How does a binder grip a surface where acidic side chains lie right beside greasy ones? This site on a DUF1858 domain-containing protein posed that problem: its helices mixed glutamates, which need water or polar partners, with isoleucines and a leucine, which prefer to be covered.

The target sequence was: MKEVDLKKSVHDLTETYPELIGILKELGFLGVANGVMRNTVGRVTTIPQGAQKMGKDLGEVIKILEASGFQIKP

The starting nanobody was: EVQLVESGGGLVQPGGSLRLSCAASGFPLRYVYMSWVRQAPGKGLEWIGRILLSGSTQYNPSLKSLVTISRDNSKNTLYLQMNSLRAEDTATYYCARESPALGRFDYWGQGTTVTVSS

This is the structural model for those sequences.
Amino acid sequence: MKEVDLKKSVHDLTETYPELIGILKELGFLGVANGVMRNTVGRVTTIPQGAQKMGKDLGEVIKILEASGFQIKP
Amino acid sequence: EVQLVESGGGLVQPGGSLRLSCAASGFPLRYVYMSWVRQAPGKGLEWIGRILLSGSTQYNPSLKSLVTISRDNSKNTLYLQMNSLRAEDTATYYCARESPALGRFDYWGQGTTVTVSS
Repeated sequence: MKEVDLKKSVHDLTETYPELIGILKELGFLGVANGVMRNTVGRVTTIPQGAQKMGKDLGEVIKILEASGFQIKP
Repeated sequence: EVQLVESGGGLVQPGGSLRLSCAASGFPLRYVYMSWVRQAPGKGLEWIGRILLSGSTQYNPSLKSLVTISRDNSKNTLYLQMNSLRAEDTATYYCARESPALGRFDYWGQGTTVTVSS
């Protein structure tokens, strides 16, 4: 079971689950496909924070992650 | 409950065109990557292409000029347009939902059969 803890950084989540890079890129998370950005901005950005910056509904992001096969930990 | 139902198959003459449909229920198609896959009689599965969350498409290079994948989110339906059909395109055609977390397709339709014959 692959769990996405929403309190973890984008960096930590994408290190654990590299397949999240593509999903987050498709969702419009800026710079997530760039390794330098993941290791800098990504270390201080969570998925809820990134969704807010994009103006994207967190509930919808969560449903997309669940449909992708992840279990979400709030 | 997740369901995928393909339709639109049938008999078509060589050189003809056909549009297949995949009706999805239990989830919005815009939330997932979806693929079309086919299986000719006595052969293995052949990947046709996929549609991404954004609506962008990717195709098997050997089929790229013959097929177009599209999605109508308001009808929750995926389409496969096929043109210039030949006998070797005779197959059962499936739509499949991708699970990136599992690294595989987690739901398949029953398939719709296309026969290209004079």

All structures and outcomes here were computed, and none was checked by experiment. Positions were numbered sequentially along each chain, without an antibody numbering scheme.

At the start, the binder's CDR1 loop formed a salt bridge from R30 to target E60 and laid Y31 across target E60, K63 and I64. CDR2 gathered around target E26, while CDR3 reached target S68 and the loop beyond it. Each candidate carried mutations in the binder and was compared with the template, the best design up to that point.

The first candidate combined V to S at position 32 in CDR1 with P to I at position 100 in CDR3, and predicted affinity was higher. Isoleucine kept proline's packing against target E19, I23 and S68 and added a backbone hydrogen bond to S68, plausibly using the amide hydrogen that proline lacks. Binder L53 also reached target I64, although S32 only grazed target A67 and binder S99 lost its hydrogen bond to S68. Neither mutation was tested alone, and both entered the template.

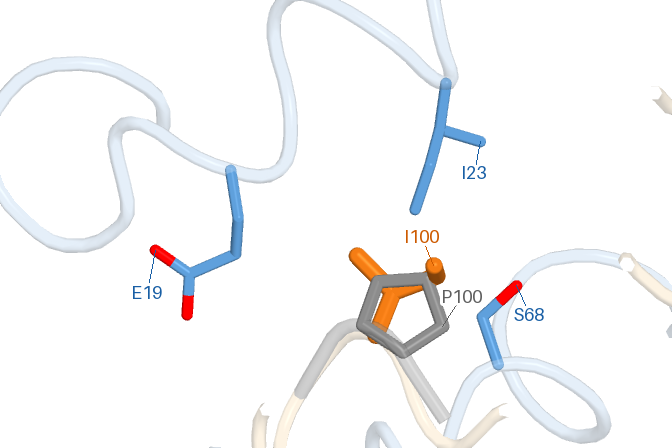
P to I at position 100 beside target E19, I23 and S68, with the old side chain gray, the new one orange and target residues blue. These views use one predicted model apiece and draw its polar contacts as dashes; the text follows the consensus of the predictions, so the two can differ.

With S to T at position 99 in CDR3, the modelled interface deteriorated sharply. Serine had only brushed target S68 and G69, yet the candidate had no reliable pose. Such light contacts did not explain the loss, though branching next to the backbone may have disturbed the loop.

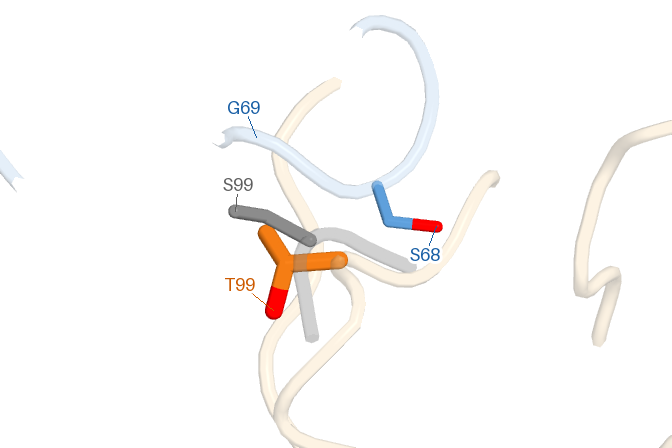
S to T at position 99, overlaid on the template's pose near target S68 and G69.

L to F at position 52 in CDR2 was computed to be highly unfavorable. Leucine had rested against target E26, whereas the phenylalanine version could not be placed with confidence. A rigid ring may have fitted that space poorly.

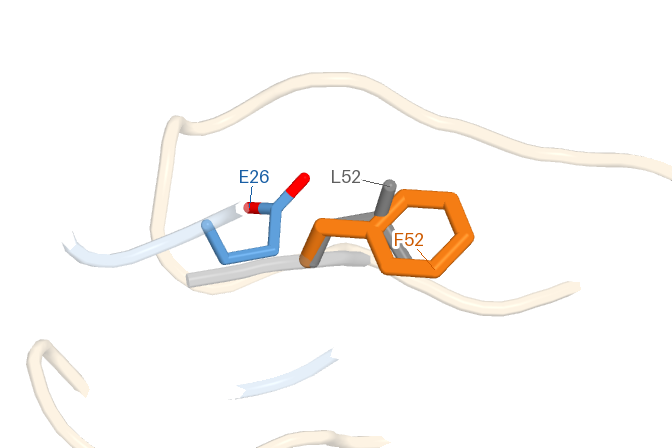
L to F at position 52, overlaid on the template's pose beside target E26.

Pairing L to Y at position 53 with S to T at position 54 made the modelled interaction weaker. Tyrosine hydrogen-bonded to the backbone of target E26 and L27, and threonine kept a side-chain bond to E26. However, both CDR2 positions lost the bonds from their own backbone to E26, which may have outweighed the gains.

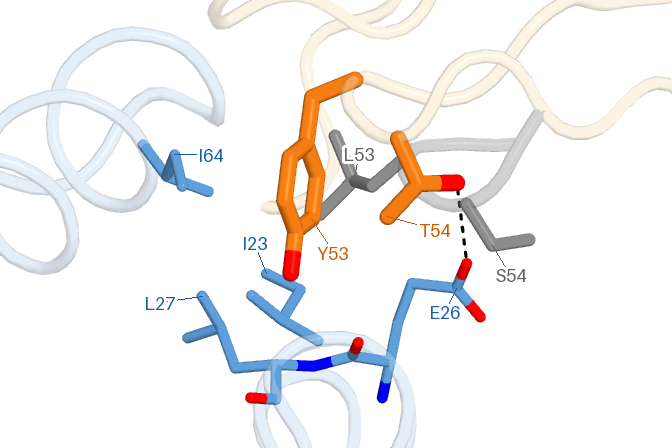
L to Y at position 53 and S to T at position 54, with target I23, E26, L27 and I64.

Predicted affinity was lower for L to E at position 53. Leucine had touched target E26 and I64, but glutamate found no lasting partner and the binder adopted a different pose. Repulsion from E26 and the loss of nonpolar packing were both plausible causes.

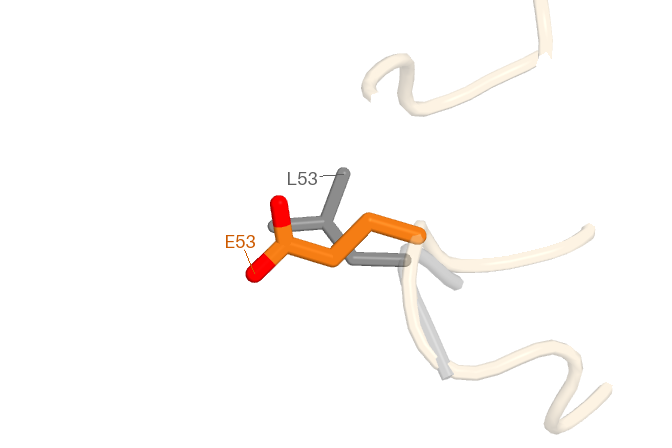
L to E at position 53, with the old binder overlaid on the new pose.

Two CDR1 mutations, Y to F at position 31 and Y to M at position 33, were together predicted to destabilize the complex severely. In the template, Y31 lay on target E60, K63 and I64, and Y33 on target I23. No dependable pose emerged, and the damage could not be assigned to either mutation.

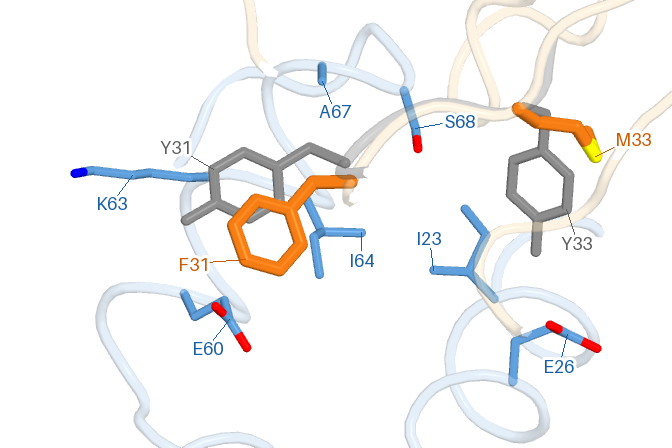
Y to F at position 31 and Y to M at position 33, overlaid on the template's pose near target I23, E60, K63 and I64.

The modelled interaction became far weaker with L to H at position 52 plus I to H at position 100. Polar rings replaced the aliphatic side chains that had met target E26 and the patch around target I23, respectively. Either could have been a mismatch, but the pose was too uncertain to tell.

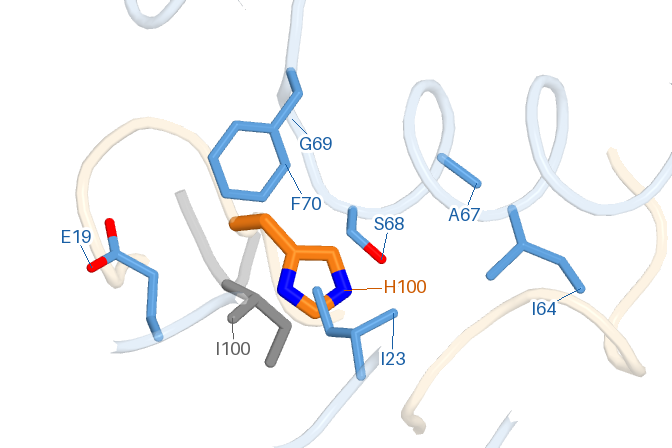
I to H at position 100, overlaid on the template's pose near target E19, I23 and S68.

Y to Q at position 31 came with A to T at position 101, and the pair was computed to be strongly unfavorable. The first removed the ring lying along target E60, K63 and I64. The second enlarged a CDR3 residue that nestled against target G69 and F70 while its backbone bonded to target K2 and S68. Lost packing or crowding might explain why no convincing pose remained.

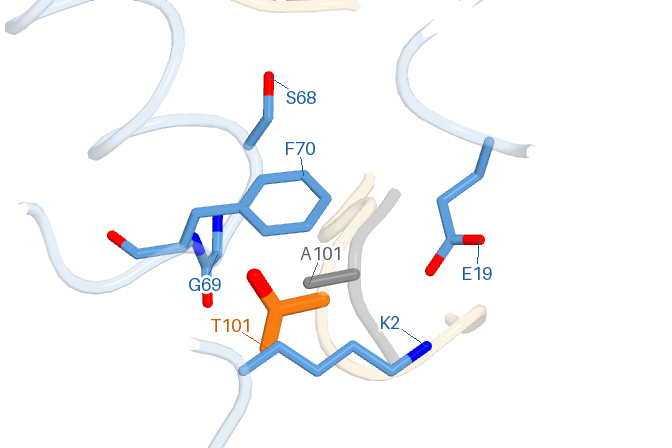
A to T at position 101, overlaid on the template's pose near target K2, S68, G69 and F70.

After S to V at position 32 and S to N at position 99, the modelled interface improved. Valine, the starting residue, restored packing against target A67, while asparagine skimmed target S68 and G69 much as serine had. Binder L53 meanwhile traded target I64 for L27. The contacts pointed toward valine without isolating its effect, and both mutations were carried forward.

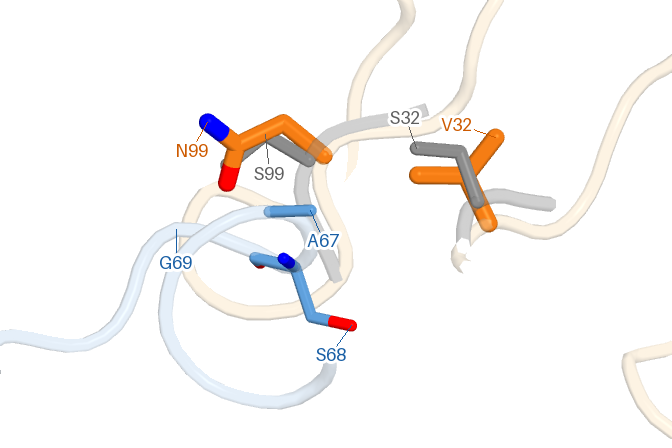
S to V at position 32 and S to N at position 99, with target A67, S68 and G69.

In CDR3, E to L at position 98 together with I to M at position 100 left predicted affinity much lower. Position 98 lost its faint contact with target A67. Methionine still met target I23 and S68 and kept the backbone bond, but no longer touched target E19. These modest changes did not fully account for so large a drop.

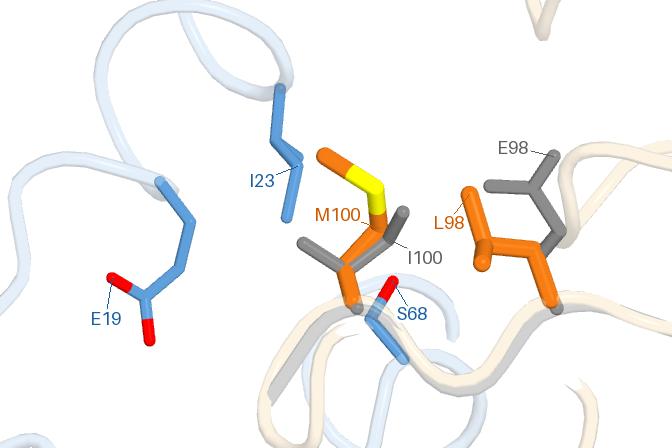
E to L at position 98 and I to M at position 100, with target E19, I23 and S68.

Combining S to R at position 54 with I to K at position 100 made the modelled interface deteriorate badly. Despite the acidic residues nearby, the added positive charges yielded no trustworthy pose. Arginine may have disrupted serine's close hydrogen bonding to target E26, or lysine may have put a charge against nonpolar target I23.

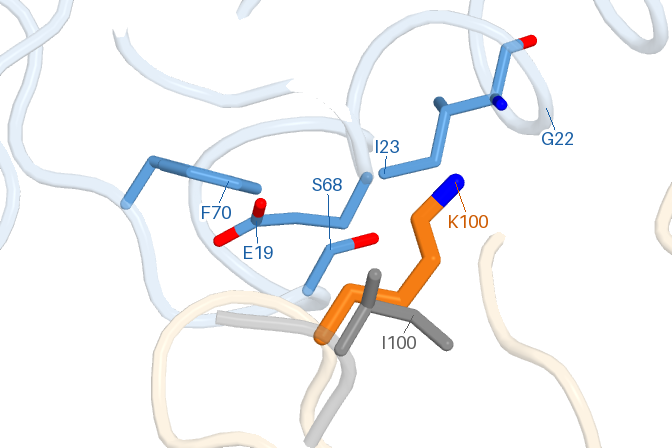
I to K at position 100, overlaid on the template's pose near target E19, I23 and S68.

On its own, A to V at position 101 was predicted to destabilize the complex greatly. Alanine had sat against target G69 and F70, with its backbone bonded to target K2 and S68. The valine candidate could not be placed reliably, suggesting that this close approach left no room for branching.

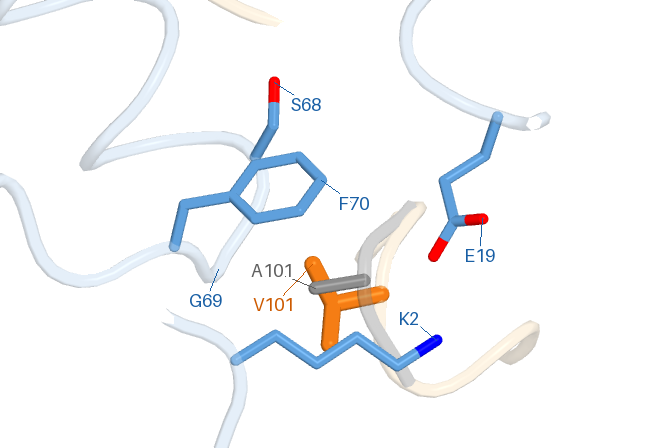
A to V at position 101, with target K2, S68, G69 and F70.

L to R at position 52 made the modelled interaction stronger and joined the template. Arginine leaned on target E26 as leucine had, while binder S56 gained a hydrogen bond to E26 and binder L53 regained target I64. A flexible, positive side chain plausibly suited this acidic spot, although no salt bridge appeared.

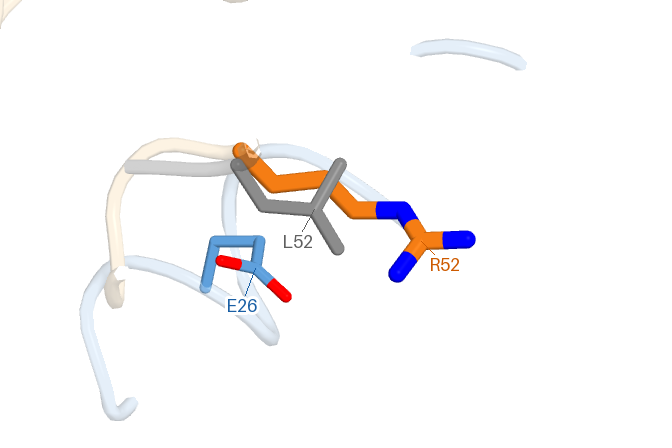
L to R at position 52 beside target E26.

Y to F at position 33 was computed to be favorable, and it was kept. Both rings packed against target E26, so the contacts offered no clear explanation. Perhaps the tyrosine hydroxyl had been partly buried without a good partner.

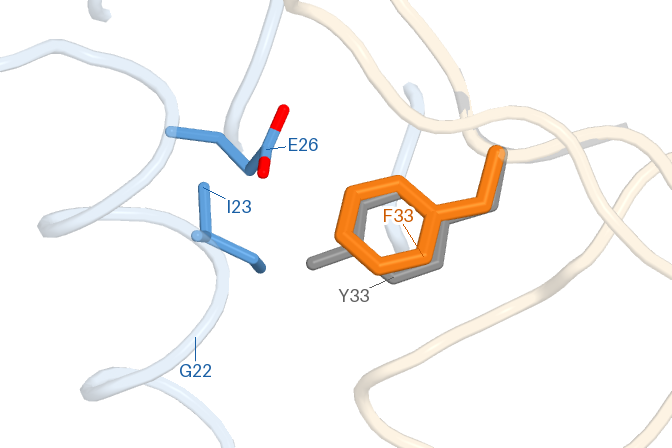
Y to F at position 33, with target G22, I23 and E26.

Predicted affinity was far lower with I to D at position 100. Isoleucine had covered target E19, I23 and S68, and aspartate gave no credible pose. A short, negative side chain probably gave up that packing while also repelling E19.

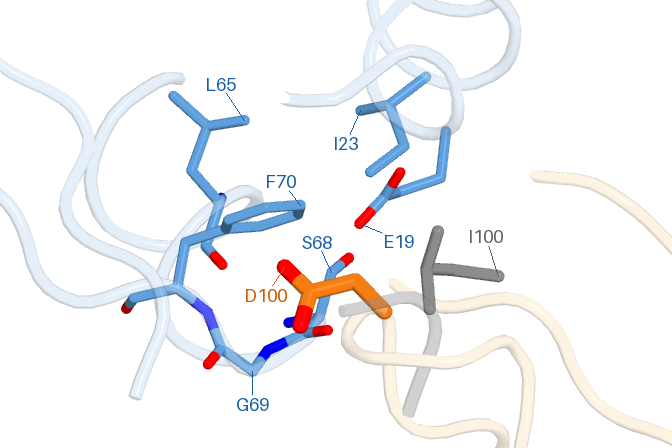
I to D at position 100, overlaid on the template's pose near target E19, I23 and S68.

S to T at position 54 left the modelled interaction essentially unchanged, so the template kept serine. Threonine preserved the backbone and side-chain hydrogen bonds to target E26 and added some packing. This suggested that tyrosine at position 53 had been the liability in the earlier pair, though the template had changed since then.

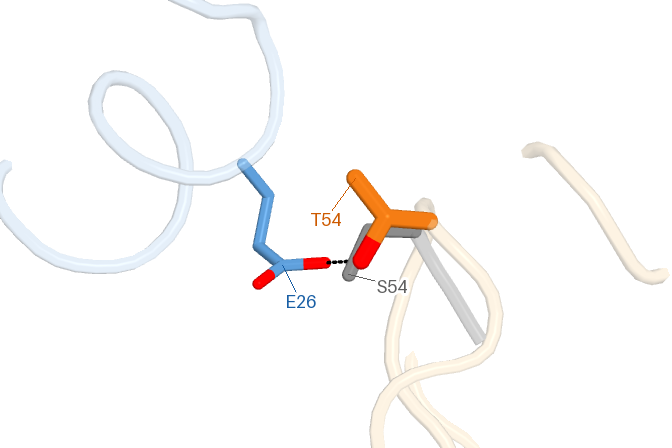
S to T at position 54 beside target E26.

The best design overall differed from the start by carrying F33, R52, N99 and I100. Its interface was modelled with confidence, and its predicted affinity was far higher than the starting design's.

Its sequence was: EVQLVESGGGLVQPGGSLRLSCAASGFPLRYVFMSWVRQAPGKGLEWIGRIRLSGSTQYNPSLKSLVTISRDNSKNTLYLQMNSLRAEDTATYYCARENIALGRFDYWGQGTTVTVSS

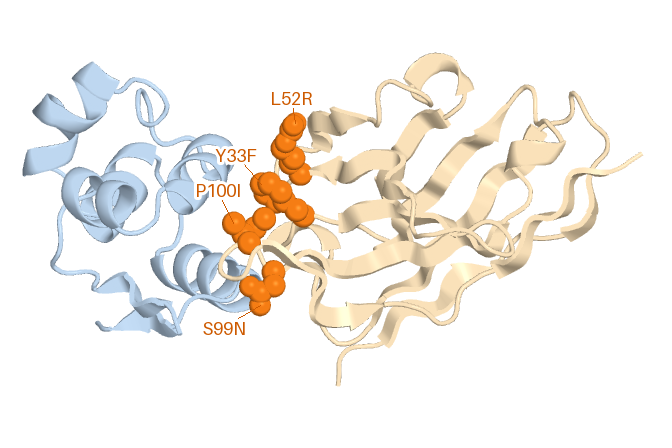
The whole final complex, with the target pale blue, the binder pale orange and side chains that differ from the start as orange spheres.

Taken together, the predictions favored a binder that engaged this target with all three loops. In CDR1, that meant a positive R30 for target E60, Y31 hydrogen-bonding to E60 and lying along its helix, a small nonpolar V32 on target A67, and phenylalanine at position 33. In CDR2, it meant surrounding target E26 with a flexible, positive R52, the backbone of a nonpolar L53, and small hydroxyl side chains at positions 54 and 56. In CDR3, it meant isoleucine at position 100 against target I23 and a compact alanine at 101, both bonded to the backbone of target S68.

The predictions disfavored acidic residues at binder positions 53 and 100, a bulky ring at 52, threonine at 99 and branching at 101. Across the site, they favored side chains that fitted closely while leaving the binder's backbone hydrogen bonds to target E26 and S68 intact.